Researcher: The target is a sensor histidine kinase/response regulator from Pseudomonadota.

Target sequence: MTPDQMRDASLLELFSLEADAQTQVLSAGLLALERNPTQADQLEACMRAAHSLKGAARIVGVDAGVSVAHVMEDCLVSAQENRLYLQPEHIDALLQGTDLLMRIATPRQRRGLGGYRRLCGPDGTPARPVAADRQG

Starting binder sequence: SPSGVTREDLIKAVREFLIEGHGYSGSPESSRKVAKKFSKLSYLIKELYSEQPGYAELSSQAKKLDAAIKAGVSKAEYKKLLLKFLSLLFQHVS

This is the structural model for those sequences.
């Protein structure tokens, strides 16, 4: 195995392990927030998970993962700072971002990053993802 | 950054450490090579993050990992300590 192949394989495996752990936290926390969006502990847990995923993606060089995690983190921070009230469509968008992170962590990457960029715009306003790129 | 150390410097050092660590076996040679990369990484972590909340826990885990590398622990023990260290580091890098 060449140094570049070894680097890619070991780094991607590391990202997959982190993504497995953190997307479980995100899924559980987002479902709790769907039922009661004022749970400060769940909001913090989700924000920390997105923050950790962004760091992991940055370290391993998975640019798509950095972009998705960043958008999710911005949305969650906006909610923590009371600049955004989490609505069902925000929760749905964040769950879709969580699913996208899981798919990015697999050996086969997905097209859909451009659509996710619009989930939480610069002002925290939700946007709907591009459905054509989504797969269950 | 007061020291001129950047996040990009840290990311490069983490990658170099992880690549060297892939060859970790607990042998004296592998321990020395990995410890050298980890020492550079530990320096950068201190320079960038010593004033952030949670640094004490990150620093404590880094010291445990460093001691384990230098002691030539098994690859399994190295991986266990590595994953704990990385979990803390990811919280600081992003």

Modeller: Every structure and every effect on binding here is a computer prediction, not a measurement.

Researcher: What happens when the binder takes Ile11Pro and Gln91Asn?

Modeller: Ile11, in helix 1, rests against the target's Arg58 and Ile59, while the backbone of Gln91, in helix 4, hydrogen-bonds to target His51. Predicted affinity falls sharply, so the start remains the running best. The mutant has no reliable placement on the target. Proline may disrupt helix 1, though the two effects can't be separated.

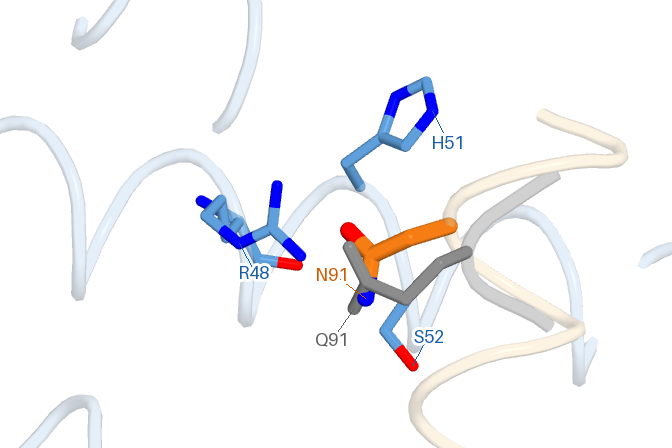
Gln91Asn, with the old side chain gray, the new one orange, and target Arg48, His51 and Ser52 blue. Throughout, dashed lines are the polar contacts of just the one model drawn; the text follows the consensus of the predictions, so the two can differ.

Researcher: And His22Ser with Gln91Arg?

Modeller: His22, in helix 1, touches target Met6, and Gln91 has its backbone bond to His51. This mutant ranks lower than the start. Ser22 makes no lasting contact, and Arg91 keeps the backbone bond but brings a positive charge near target Arg48. Lost packing, repulsion or both could be responsible.

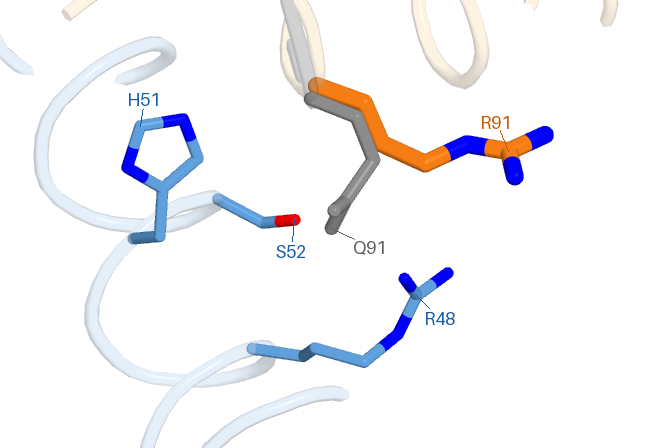
Gln91Arg beside target Arg48, His51 and Ser52.

Researcher: What about His22Tyr with Ser94Trp?

Modeller: His22 meets target Met6. Ser94, at the binder's tail, hydrogen-bonds to target His51 and lies against it and Lys54. Predicted binding is greatly reduced, and no dependable complex emerges. Tryptophan may be too bulky for serine's place, but the tyrosine could also contribute.

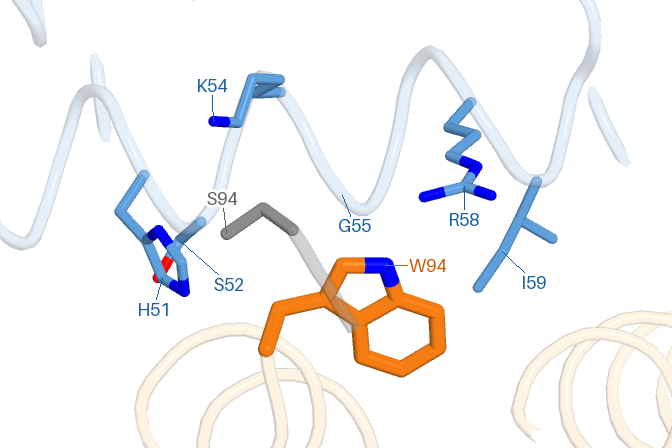
Ser94Trp with target His51, Lys54 and Arg58.

Researcher: How does Leu18Arg fare alone?

Modeller: Leu18, in helix 1, sits against target Leu11. Predicted affinity decreases steeply from the start's. The bound arrangement becomes uncertain, probably because a charged group is costly to bury against a hydrophobic surface.

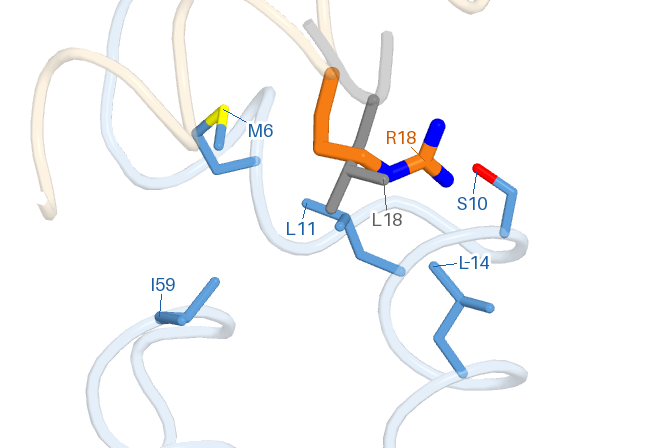
Leu18Arg near target Ser10, Leu11 and Leu14.

Researcher: Suppose Gln91Arg is paired with Val93Leu.

Modeller: Gln91 bonds to target His51, and Val93, in the tail loop, covers target Gly55 and Ile59. The pair ranks far lower than the start, with no trustworthy docking. Arg91 also appears in the milder loss with His22Ser, which hints that leucine fits poorly, without isolating it.

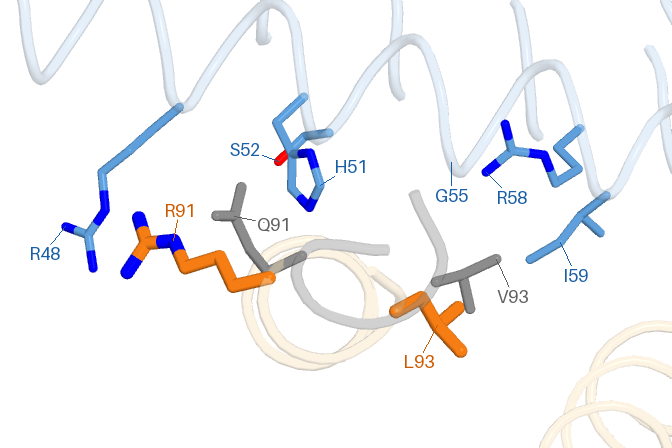
Val93Leu and Gln91Arg with target Arg48, His51, Gly55 and Ile59.

Researcher: What do Ser60Asp and Phe90Tyr do?

Modeller: Ser60, in helix 3, has no persistent target contact. Phe90, in helix 4, nestles among the target's Leu14, Glu18, Ser52, Ala56 and Ile59. Predicted affinity rises greatly, and this mutant becomes the running best.

Tyr90 keeps those neighbours except Leu14, and Asp60 stays out of contact. Elsewhere, binder Arg15 gains packing against target Ile59, binder Ile11 loses it, and binder His22 meets target Ser10. A ring with a polar tip plausibly suits a site that mixes hydrophobic and polar residues, but an indirect effect of Asp60 can't be excluded.

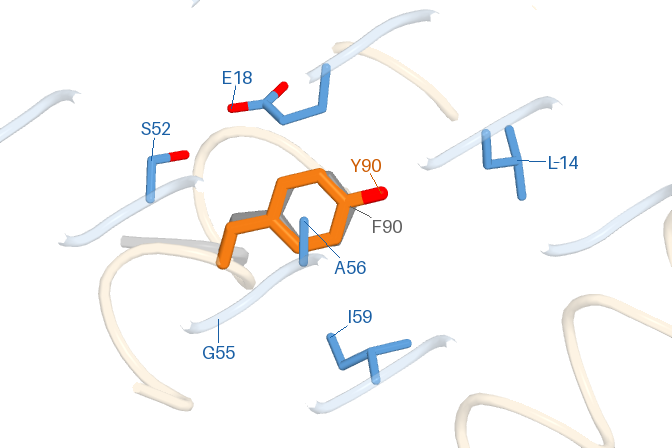
Phe90Tyr among target Leu14, Glu18, Ser52, Ala56 and Ile59.

Researcher: With both carried forward, what about Tyr90Lys?

Modeller: That replaces the ring lying against target Glu18, Ser52, Ala56 and Ile59. There is a large fall in predicted affinity, and the binder can't be placed with confidence. Lysine might in principle pair with Glu18, but a thin, charged chain seems a poor substitute for a broad aromatic face.

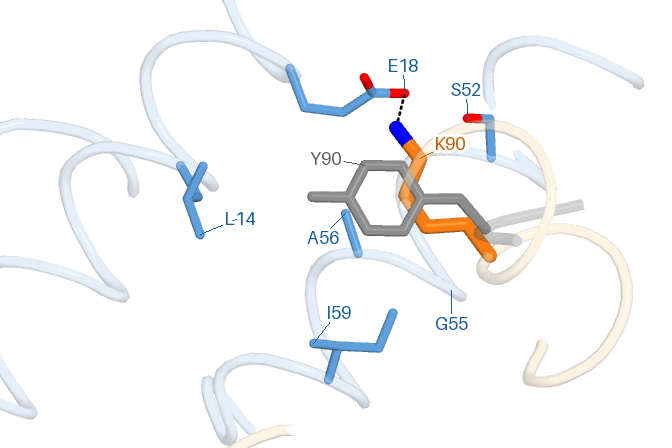
Tyr90Lys among target Glu18, Ser52, Ala56 and Ile59.

Researcher: And Ile11Val with Leu18Lys?

Modeller: In the running best, Ile11 touches target Arg58, and Leu18 touches target Leu11 and Leu14. The mutant ranks far lower and has no well-defined bound position. As with Leu18Arg, charge against the target's leucines is a likely cause, although shortening Ile11 may add to it.

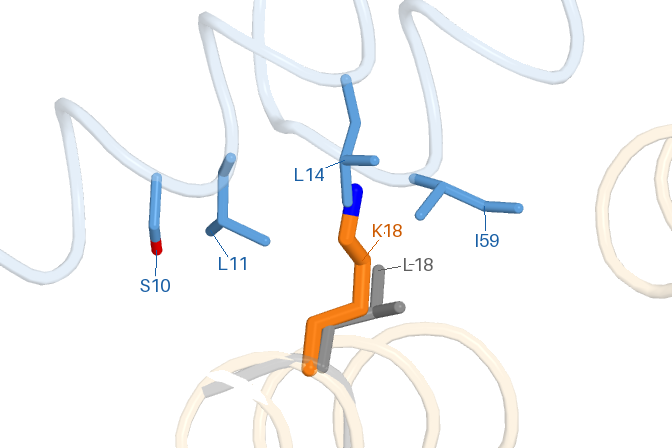
Leu18Lys, laid onto the earlier design's pose, near target Leu11 and Leu14.

Researcher: What does Gln91Thr do by itself?

Modeller: Gln91 now hydrogen-bonds to the backbone of target Arg48, besides bonding through its own backbone to His51. Predicted binding is essentially unchanged, so the running best keeps glutamine. Thr91 retains only the His51 bond, suggesting that the bond to Arg48 adds little.

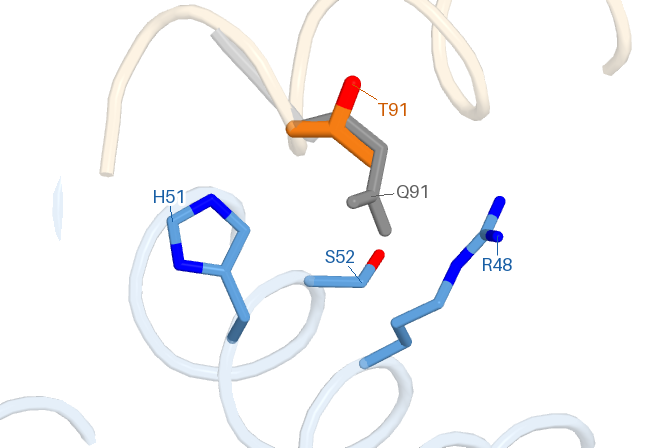
Gln91Thr beside target Arg48, His51 and Ser52.

Researcher: How about Ile19Val with Val93Ala?

Modeller: Ile19, in helix 1, leans on the target's Arg7, and Val93 on its Ile59. Predicted affinity decreases sharply. Both smaller residues keep those partners, while the binder's own Arg7 stops packing against target Arg58. Thinner hydrophobic coverage may matter, but the contacts don't explain so large a loss.

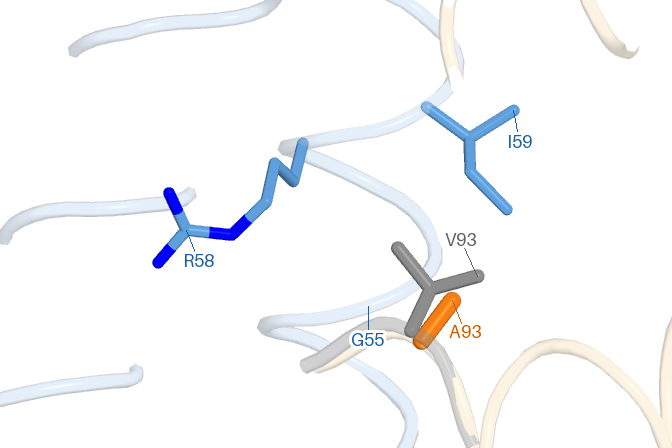
Val93Ala with target Gly55, Arg58 and Ile59.

Researcher: What happens with Arg7Leu on the binder?

Modeller: This helix 1 arginine lies against target Arg58, putting two positive charges close together. The mutant ranks about level with the running best and isn't kept. Leu7 only grazes Arg58, which binder Val93 now contacts. Relief from repulsion may be offset by lost packing.

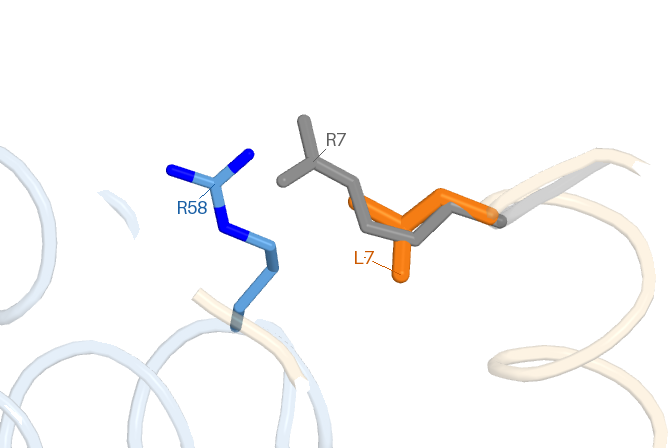
Arg7Leu opposite target Arg58.

Researcher: And Arg15Lys?

Modeller: Arg15, in helix 1, hydrogen-bonds to the backbone of target Arg58 and Ile59 and presses against Ile59. Predicted binding is reduced. Lys15 loses those bonds and settles against target Leu11, while binder Ile11 loses contact with Arg58. Since the charge is the same, arginine's reach and forked set of hydrogen-bond donors probably make the difference.

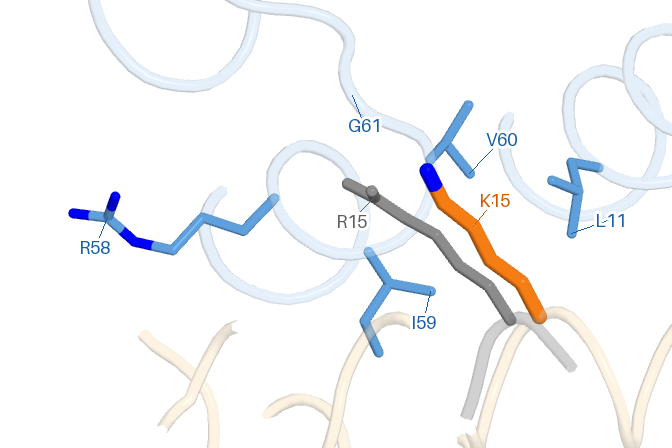
Arg15Lys with target Leu11, Arg58 and Ile59.

Researcher: What about Arg7Glu?

Modeller: Binder Arg7 still sits against the like-charged target Arg58. With glutamate, predicted affinity increases, making this the running best. Glu7 forms a salt bridge with Arg58. In the binder's tail, Val93 gains contact with Arg58 and a backbone bond to target His51, and Ser94 hydrogen-bonds to Arg58. Because leucine here makes little difference, the gain likely comes from adding attraction, beyond simply removing repulsion.

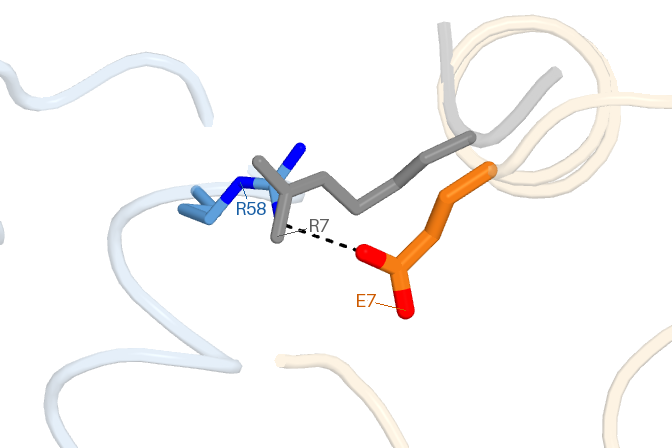
Arg7Glu opposite target Arg58.

Researcher: Keeping Glu7, what do Arg15Leu and Gln91Asp do?

Modeller: Arg15 bonds to the target backbone at Arg58 and Ile59, and Gln91 to target Arg48 and His51. Predicted affinity falls a long way, leaving no credible bound structure. Leucine's side chain can't donate hydrogen bonds, which fits the lesson of Arg15Lys, but aspartate's share is unknown.

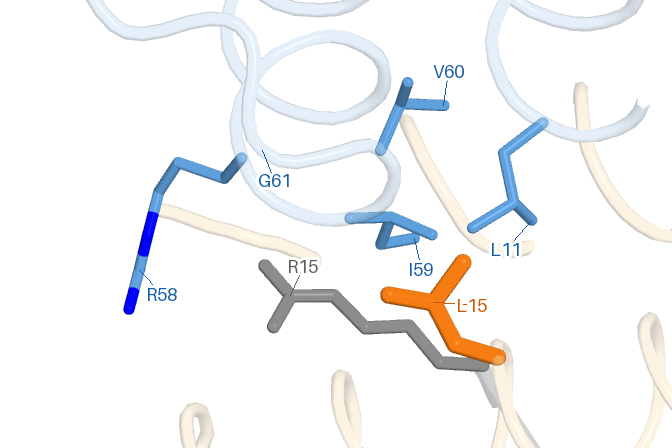
Arg15Leu, laid onto the earlier design's pose, near target Arg58 and Ile59.

Researcher: How does Glu8Pro fare?

Modeller: Glu8, in helix 1, just brushes target Arg58. Predicted affinity holds about steady, and the running best stands. Pro8 has no regular target contact, while binder Gln91 gains a hydrogen bond to target Ser52. Proline is often tolerated near the beginning of a helix, which may apply here.

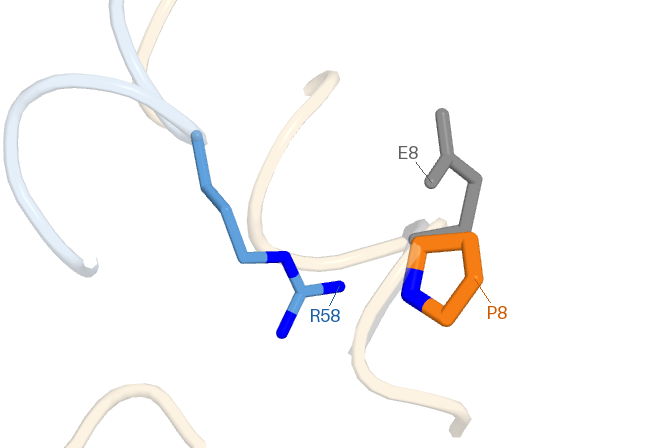
Glu8Pro near target Arg58.

Researcher: And Val93Ile?

Modeller: Val93 covers target Gly55, Arg58 and Ile59, with a backbone bond to His51. The mutant ranks about the same, so valine stays. Ile93 preserves these contacts, though binder Leu89 loses target Ile59 and binder Ser94 loses a hydrogen bond to Arg58. Isoleucine branches next to the backbone as valine does, which may explain the tolerance.

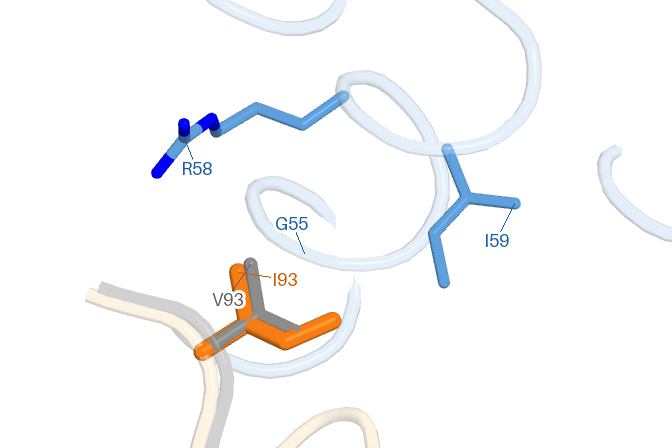
Val93Ile with target Gly55, Arg58 and Ile59.

Researcher: Which design is best overall?

Modeller: The one carrying Arg7Glu, Ser60Asp and Phe90Tyr. It ranks far higher than the start, and its interface is confidently predicted.

Final binder sequence: SPSGVTEEDLIKAVREFLIEGHGYSGSPESSRKVAKKFSKLSYLIKELYSEQPGYAELSDQAKKLDAAIKAGVSKAEYKKLLLKFLSLLYQHVS

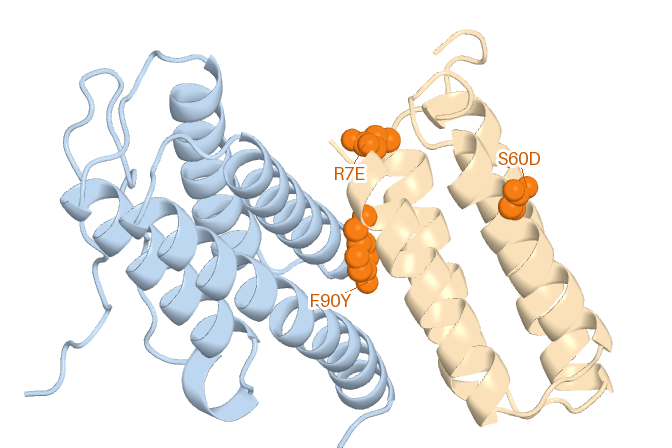
The final complex, with the target pale blue, the binder pale orange, and Arg7Glu, Ser60Asp and Phe90Tyr as orange spheres.

Researcher: So what does this target want from a binder?

Modeller: The predictions favor hydrophobic coverage from helices 1 and 4 and the tail. Binder Ile11, Val14, Leu89 and Val93 gather around target Ile59, while binder Leu18 and Leu86 cover target Leu14. Position 93 accepts valine or isoleucine. Position 90 suits an aromatic ring, probably tyrosine, though its gain comes paired with Asp60.

Around that core, they favor glutamate at binder position 7 to pair with target Arg58, and arginine at 15 to bond with the target backbone. Binder positions 8 and 91 have some latitude, accepting proline and threonine respectively.

The clearest things to avoid are positive charge at 18 and lysine at 15 or 90. Proline at 11, valine at 19, replacing His22, leucine or alanine at 93, and tryptophan at 94 also look unfavorable, but that evidence comes only from paired mutations.